# Mutating a minibinder against a halobacterial 5'-nucleotidase domain protein

The target is a 5'-nucleotidase C-terminal domain-containing protein from Halobacteria.

Target sequence: MVATVAEPIERTEVACFHGESRVGNFVADAYRWATDADVGLQNSGGIRSGPSLAGDVTVGDLISLIPFDEPLSIAKVTGRELRELFRQGEGSRLGFGEPDWWHAHLSGARIEYERATDTLTEATVGGEAIDPERTYRLALADYLLHSDDEFPAVGMDHRVETIRTQYEILADYARCEGIDPAVEGRVRHL

Starting binder sequence: RRKLTRDEILDFLFYNGVFNQSDVSEFKRFLRRQGFFKPSDIDEDELEEMWEKYLEERRYLRRHR

The predicted pose of the binder on its target:
């Protein structure tokens, strides 16, 4: 038992792939919490759909949510690279996706994405505009640094640290802070 | 025949020992090469057939590297 959830948290395909969601925010928040990174990022494909998280949540439930045996890593990226990475959250072209597929769950950032122009009309970290030359710390699944498919703006050369597996981090976060994410406008589609 | 969901394809891969996103991604690329572009394009029998073809392709590539 790691935490109790009063209001069920959906982990449906829509919650995972169609924009900001409570479950995506929970995962990204755990990553940023564990690392003190500026931004936490979870790709939607790394979250498995299933029954809502509700009531007494166990480590087993968290493993069922993030079942991949992969570490979390910290990358250092420039603001320019980070904006490009956020734009790459549009994922309808990744195969096996639906037209409104979105695959970037974020913590520590707020973005507005316009599909018609494929642009970010807003992007902030910590409430401030992104400085294109500043270096930011990004917490993400190590897989994303090896893959050119998901977020090609980042790669192995950006990695500065690898830590524990994703579900262990979720469990520690849940024990320490509870599970009570909210949708707060981190990702808005225009 | 009932077509599959994303989660059913992931369950299939999980039961066949695929536990990392890189291998999942590789199989999805294989499925696209075979003409399956989304979960609703494939049923369980087709998925089993594609998995066997994928394993055969991997064995060939390993032997010829």
């Amino acid at each position: 038992m790691v935490a109790t959830v009063a209001e069920p948290i959906e982990r449906t395909e829509v919650a995972c792939f169609h924009g900001e969601s409570r479950v995506g925010n929970f995962v990204a928040d755990a990553y940023r919490w564990a690392t003190d990174a500026d931004v936490g990022l979870q790709n939607s494909g790394g979250i498995r759909s299933g029954p809502s998280l509700a009531g007494d949540v166990t480590v087993g439930d968290l493993i069922s949510l993030i079942p991949f045996d992969e570490p979390l890593s910290i990358a250092k990226v420039t603001g320019r690279e980070l904006r490009e990475l956020f734009r790459q959250g549009e994922g309808s072209r990744l195969g096996f996706g639906e037209p409104d597929w979105w695959h970037a769950h974020l913590s520590g950032a707020r973005i507005e994405y316009e599909r018609a122009t494929d642009t970010l009309t807003e992007a902030t970290v910590g409430g401030e505009a992104i400085d294109p030359e500043r270096t930011y710390r990004l917490a993400l699944a190590d897989y994303l640094l090896h893959s050119d498919d998901e977020f090609p703006a980042v790669g192995m050369d950006h990695r500065v640290e690898t830590i524990r597996t994703q579900y262990e981090i979720l469990a520690d976060y849940a024990r320490c802070e509870g599970i009570d994410p909210a949708v707060e406008g981190r990702v808005r589609h225009l | 025949r009932r077509k599959l969901t994303r989660d059913e394809i992931l369950d299939f891969l999980f039961y066949n020992g695929v536990f990392n996103q890189s291998d999942v991604s590789e199989f999805k690329r294989f499925l696209r090469r075979q003409g399956f572009f989304k979960p609703s394009d494939i049923d369980e029998d087709e998925l089993e057939e594609m998995w066997e073809k994928y394993l055969e392709e991997r064995r060939y590539l390993r032997r010829h590297r």

All structures and outcomes here are computed predictions, and none has been measured in a laboratory.

## Helix 1 and the binder's loops

The first variant makes three mutations in the binder: aspartate 7 to asparagine, phenylalanine 19 to leucine and valine 24 to threonine. It underperforms the starting design in silico. In that design, Asp7 in helix 1 hydrogen-bonds to the side chain and backbone of target Ser49. Phe19, in a loop, makes a backbone-to-backbone hydrogen bond with target Asp69, and Val24 in helix 2 only grazes target Phe68.

The variant cannot be placed reliably on the target, so its contacts are unknown. Losing the charge at position 7 could weaken the bonds to Ser49, but any of the three mutations may be responsible. The starting design remains the parent sequence, the one on which new mutations are made and against which they are judged.

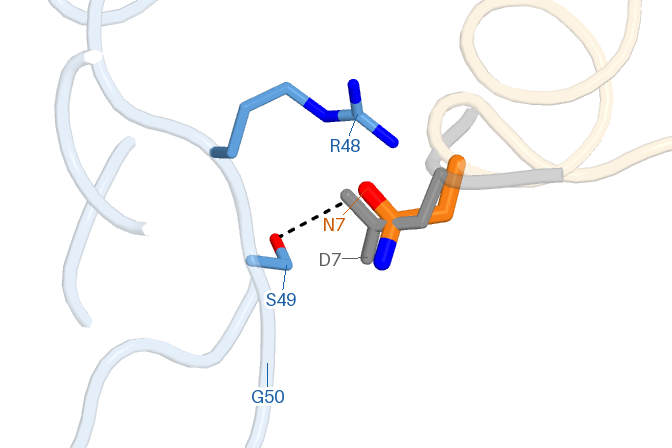
Aspartate 7 to asparagine near target Arg48, Ser49 and Gly50, with the old side chain in gray, the new one in orange and target residues in blue. Throughout, dashed lines are the polar contacts of just the one model drawn; the text counts only contacts that most of the models share.

Mutating phenylalanine 37 to histidine, in the loop after helix 2, makes computed binding go up. Phe37 has only a faint contact with target Gly95 and Phe96, whereas His37 forms a backbone-to-backbone hydrogen bond with target Gly97. The imidazole ring takes no part in that bond, so its benefit is probably indirect: a smaller, more polar side chain may let the binder's loop settle closer to the target's. His37 joins the parent sequence.

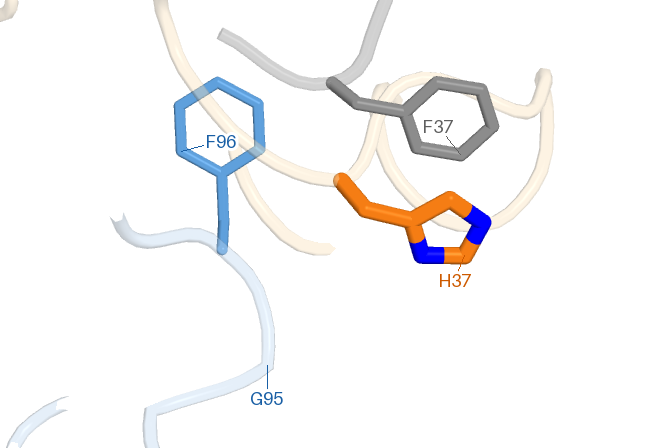
Phenylalanine 37 to histidine, shown with target Gly95 and Phe96.

With threonine 5 to serine, just ahead of helix 1, computed binding holds steady. Both residues lie at the margin of the interface, brushing target Glu13. Serine keeps the hydroxyl and gives up a methyl group that seems to contribute little. The parent sequence retains Thr5.

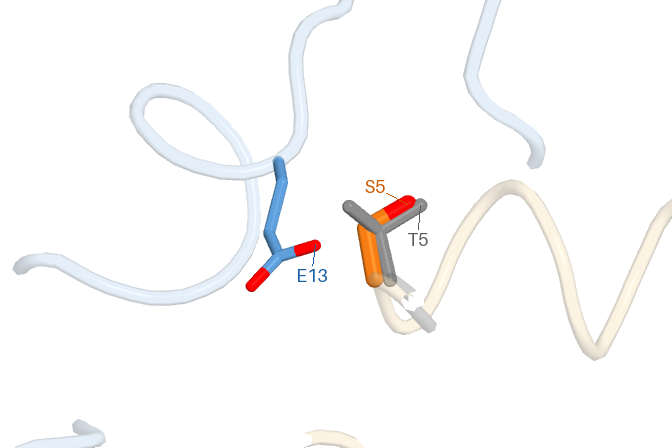
Threonine 5 to serine beside target Glu13.

## Helix 1 and target Arg48

Aspartate 11 to methionine sends computed binding sharply down. Asp11, in helix 1, forms a salt bridge with target Arg48, and the uncharged methionine hardly reaches that arginine. Elsewhere, the backbone of binder Arg6 loses its hydrogen bond to target Glu13, and binder Pro39 loses contact with target Gly97. These distant losses suggest that the salt bridge helps position the whole binder. Asp11 stays.

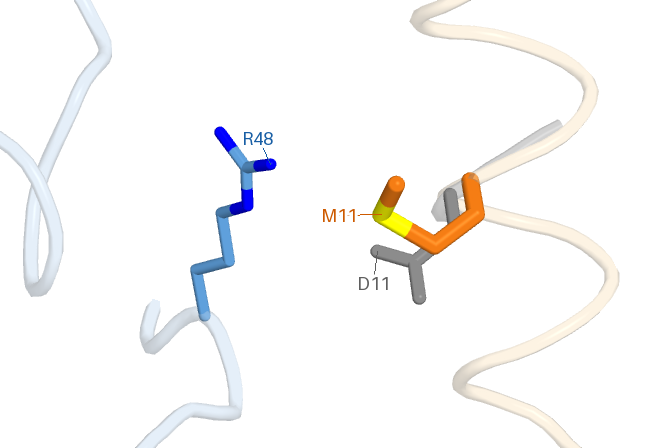
Aspartate 11 to methionine next to target Arg48.

The neighboring mutation, leucine 10 to tyrosine, underperforms in silico. Both side chains rest against target Arg48, so the larger ring brings no new partner. Binder Arg6 is rearranged, however: it loses its hydrogen bond to the backbone of target Gly45, gains one to Ser49, and comes close to the like charge of Arg48. A plausible reading is that tyrosine crowds this spot and pushes two positive groups together. The parent sequence keeps Leu10.

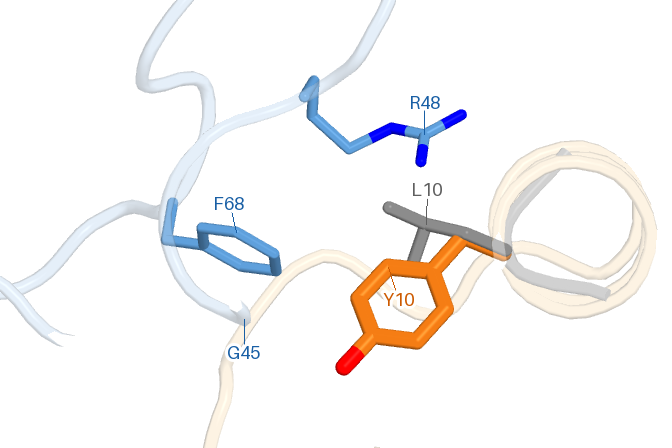
Leucine 10 to tyrosine among target Gly45, Arg48 and Phe68.

## Around target Phe96 and Phe68

In helix 2, leucine 31 to valine underperforms by a wide margin in silico. Leu31 lies against target Phe96, and Val31 still does, but the surrounding contacts shift. Binder Ile42 now meets Phe96, Asn20 meets target Glu70, and Phe19 gains a backbone hydrogen bond with target Asp69. Meanwhile, binder Arg6 loses its backbone bond to target Glu13, Asp7 moves away from that glutamate's like charge, and Lys38 leaves target Gly97.

These exchanges do not clearly explain so large a drop. Valine is shorter than leucine and less suited to helices, so it may alter how helix 2 sits against Phe96. Leu31 is retained.

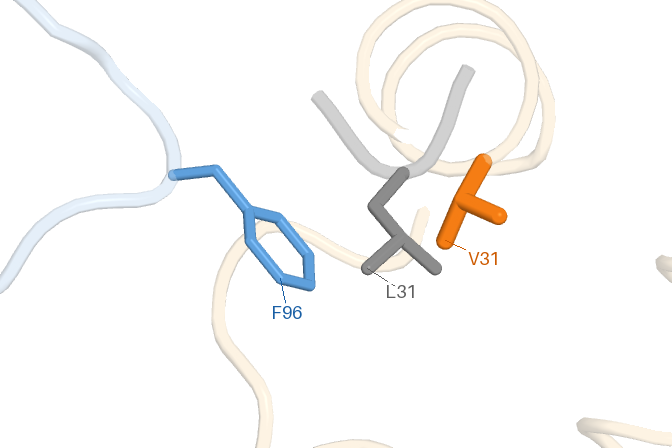
Leucine 31 to valine against target Phe96.

A variant combining phenylalanine 14 to tyrosine, phenylalanine 36 to glutamate and lysine 38 to phenylalanine brings computed binding far down. In the parent sequence, Phe14 in helix 1 nestles against target Arg48, Pro67 and Phe68. In the loop after helix 2, Phe36 skims target Phe96 and Lys38 lies along target Gly97 and Glu98.

No trustworthy binding arrangement emerges for the variant. It adds a hydroxyl at a largely nonpolar contact, places a negative charge near Phe96, and removes a positive charge beside Glu98. Each could be costly, but their effects cannot be separated, and none is carried forward.

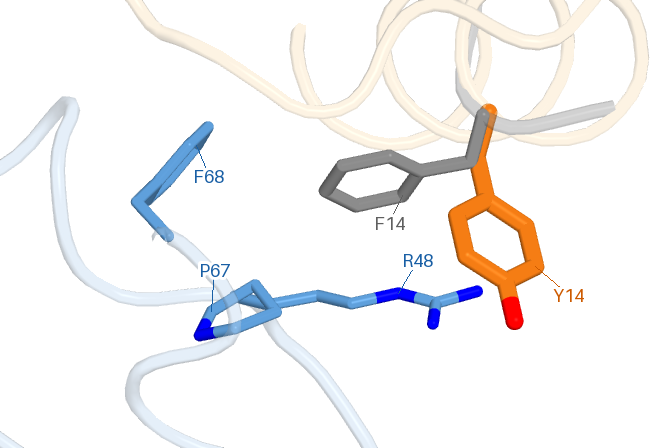
Phenylalanine 14 to tyrosine with target Arg48, Pro67 and Phe68, the variant overlaid on the earlier design's pose.

Phenylalanine 19 to threonine, in the loop between helices 1 and 2, outperforms the parent sequence in silico. At this stage Phe19 makes only glancing contact with target Pro67, Phe68 and Asp69, and Thr19 stays just as loosely near Pro67 and Phe68. Binder Arg6 even loses its hydrogen bond to the backbone of target Gly45, so the contacts do not account for the gain. A small polar residue may simply suit this loop better. Thr19 is carried forward.

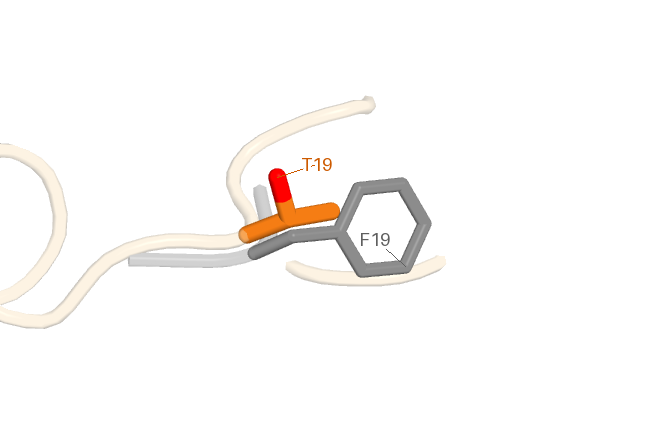
Phenylalanine 19 to threonine, with no target residue near enough to be drawn.

When leucine 31 is mutated to tyrosine, computed binding goes down steeply. Leu31's contact with target Phe96 has no readable counterpart, because the variant finds no dependable placement. An aromatic ring might seem a natural partner for phenylalanine, but tyrosine is bulkier, stiffer and more polar than leucine. With valine also faring badly, the position appears to need leucine's particular size and shape. Leu31 stays.

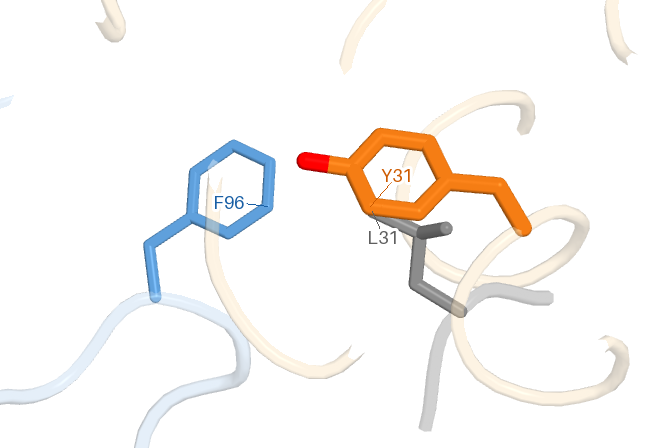
Leucine 31 to tyrosine beside target Phe96.

## Along the target's Gly95 to Pro99 loop and Arg48

Lysine 38 to arginine leaves computed binding essentially unchanged. Either side chain lies along target Gly97 and Glu98. Both are long, flexible and positively charged, which seems to be sufficient beside this acidic loop. The parent sequence keeps Lys38.

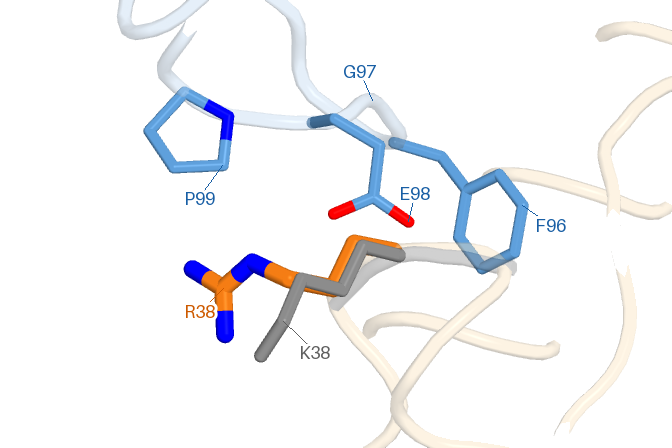
Lysine 38 to arginine along target Phe96, Gly97, Glu98 and Pro99.

Made together, aspartate 7 to glutamate, leucine 31 to valine and arginine 32 to tryptophan underperform heavily in silico. In the parent sequence, Asp7 hydrogen-bonds to target Ser49 while sitting near the like charge of target Glu13. On helix 2, Leu31 touches target Phe96 and Arg32 touches target Gly95.

The variant's position on the target is too uncertain to assign new contacts. Val31 alone was already very damaging in an earlier parent sequence and could explain the result, so little can be concluded about Glu7 or Trp32. All three mutations are dropped.

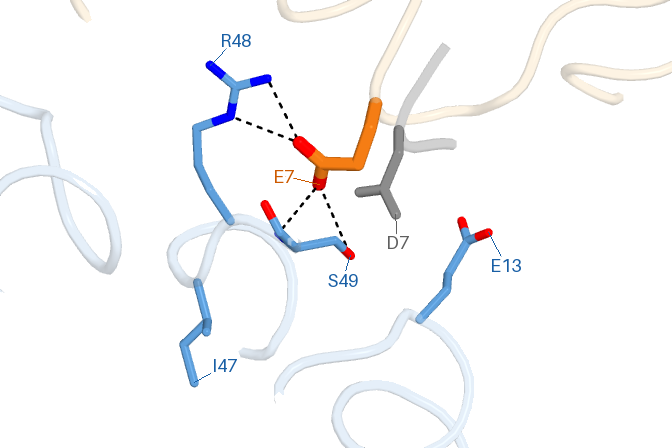
Aspartate 7 to glutamate near target Glu13, Ile47, Arg48 and Ser49.

Computed binding falls a long way with leucine 10 to lysine. In the current parent sequence, Leu10 leans on target Phe68, while the lysine variant yields no credible complex. Lysine would put a positive charge between a hydrophobic ring and target Arg48, where it is likely to be both poorly solvated and repelled. Leu10 remains.

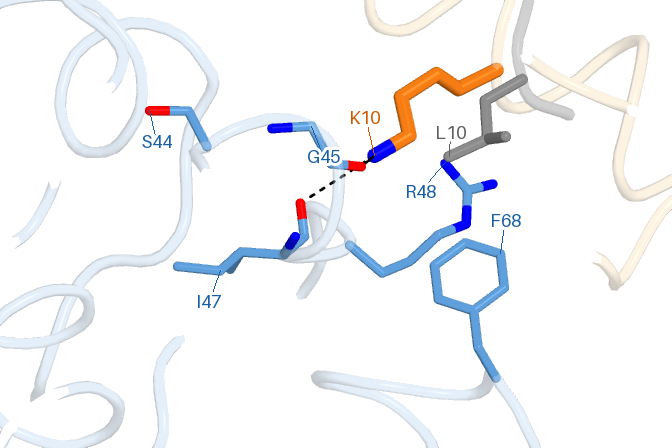
Leucine 10 to lysine among target Ser44, Gly45, Ile47, Arg48 and Phe68.

## The target-facing sides of helices 1 and 2

The next variant carries arginine 6 to tyrosine, serine 22 to tyrosine and lysine 38 to arginine, and it outperforms the parent sequence in silico. In helix 1, Tyr6 preserves Arg6's backbone hydrogen bond to target Glu13 and its contacts with target Phe17 and Trp101, though not its bond to the backbone of Ile47. In helix 2, Ser22 scarcely reaches target Tyr143, whereas Tyr22 sits against both Tyr143 and His146. Arg38 extends the loop's contact from target Gly97 and Glu98 to Pro99.

Binder Asp7 also shifts. It trades its hydrogen bond to target Ser49 for simple packing, escapes the charge clash with Glu13, and gains a backbone hydrogen bond to that glutamate and a salt bridge with Arg48. Since Arg38 alone made no real difference, the tyrosines, both facing aromatic target residues, are the likelier source of the gain, although neither is isolated here. All three mutations enter the parent sequence.

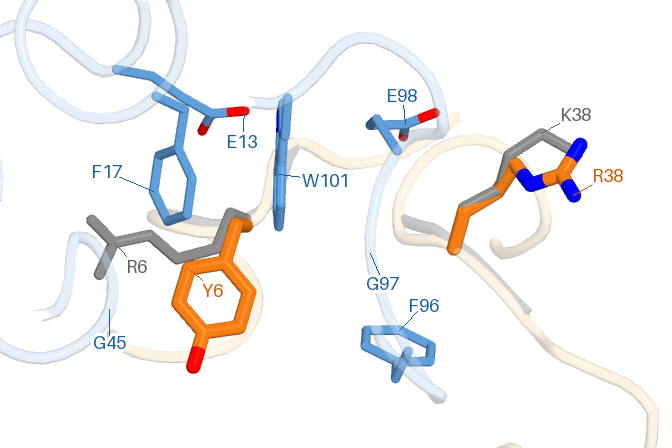
Arginine 6 to tyrosine and lysine 38 to arginine, with target Glu13, Phe17, Gly45, Phe96, Gly97, Glu98 and Trp101.

Lysine 28 to phenylalanine, arginine 29 to lysine and arginine 65 to glutamine together perform on a par with the parent sequence in silico. On helix 2, Phe28 touches target Phe96, as Lys28 does. Position 29 moves from the fringe of target Asp149 to that of Asp148, and position 65, at the binder's end, has no lasting target contact in either form.

In helix 1, Tyr6 gains packing and a hydrogen bond at target Gly45, and Leu10 gains contact with target Phe68, but Tyr6 and Asp7 lose their backbone bonds to target Glu13. Gains and losses may cancel. The parent sequence is unchanged.

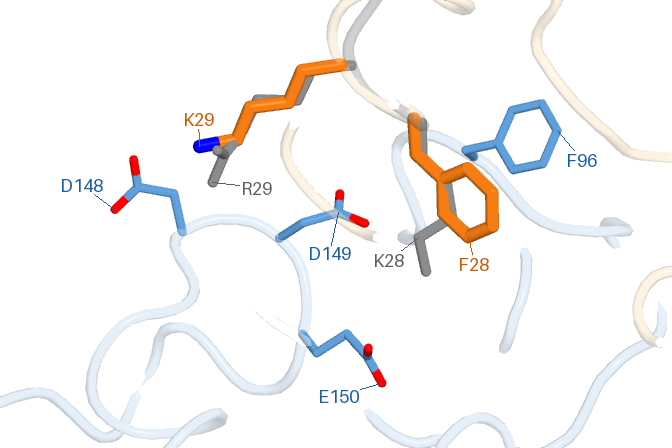
Lysine 28 to phenylalanine and arginine 29 to lysine, with target Phe96, Asp148, Asp149 and Glu150.

Leucine 10 to valine has no appreciable effect on computed binding. Valine preserves the contact with target Arg48. Binder Asp7 picks up hydrogen bonds to target Arg48 and Ser49, but again approaches the negative charge of Glu13. Taken with the tyrosine and lysine variants, this suggests that position 10 accepts a modest aliphatic side chain more readily than bulk or positive charge. Leu10 is kept.

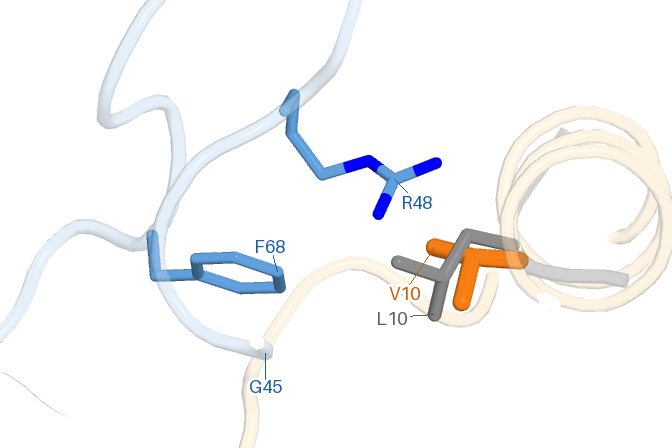
Leucine 10 to valine near target Gly45, Arg48 and Phe68.

Tyrosine 6 to lysine makes computed binding go down. Lys6 still touches target Phe17 and gains a hydrogen bond to the backbone of Ile47, but it loses contact with Trp101. Binder positions 6 and 7 both lose their backbone bonds to target Glu13, although Asp7 regains a bond to Ser49. Arginine and tyrosine each reach Phe17 and Trp101 with a broad, flat group, which lysine lacks, and this may explain the decline. Tyr6 stays.

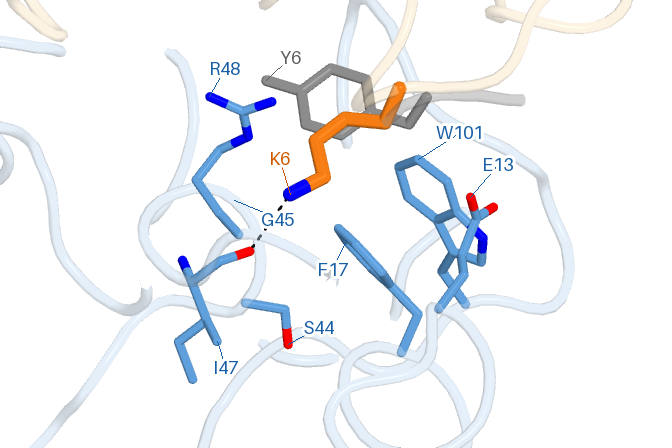
Tyrosine 6 to lysine among target Glu13, Phe17, Ser44, Gly45, Ile47, Arg48 and Trp101.

## The whole interface

The best design carries Tyr6, Thr19, Tyr22, His37 and Arg38 in place of the starting residues. It far outperforms the starting design in silico, and its interface is predicted with confidence.

Final binder sequence: RRKLTYDEILDFLFYNGVTNQYDVSEFKRFLRRQGFHRPSDIDEDELEEMWEKYLEERRYLRRHR

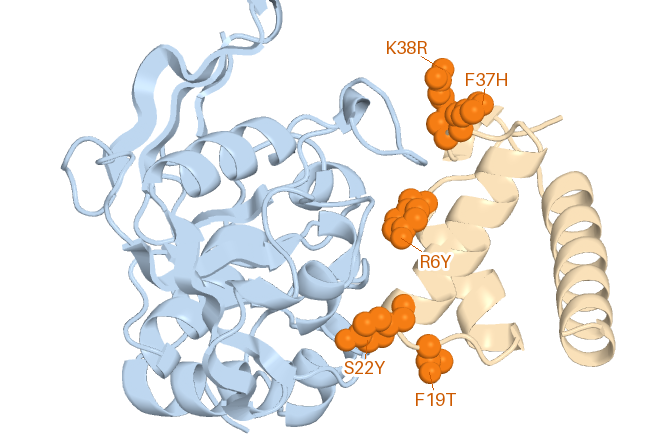
The final complex, with the target in pale blue, the binder in pale orange and the side chains that differ from the start as orange spheres.

## What the predictions favor for this target

Along binder helix 1, the predictions favor acidic residues facing target Arg48, especially Asp11, with Asp7 forming another salt bridge. Position 6 suits a broad, flat side chain such as tyrosine against target Phe17 and Trp101. Position 10 suits leucine or valine, and Phe14 covers target Pro67 and Phe68.

On helix 2, binder Gln21 hydrogen-bonds to target Asn43 and Glu70, although no variant tests it. Tyr22 and Ser25 meet target Tyr143, and Arg32 pairs with target Asp149. Target Phe96 is surrounded by binder Ile9, Lys28, Leu31 and Pro39, with leucine strongly preferred at 31 among the residues tried.

In the binder's loops, the predictions favor threonine over phenylalanine at 19 and histidine over phenylalanine at 37. His37 and Ser40 hydrogen-bond to target Gly97 and Glu98 respectively, and either lysine or arginine serves at 38.

The changes to avoid are replacing Asp11 with a nonpolar residue such as methionine, putting lysine at 6 or 10, enlarging position 10 to tyrosine, and exchanging Leu31 for valine or tyrosine.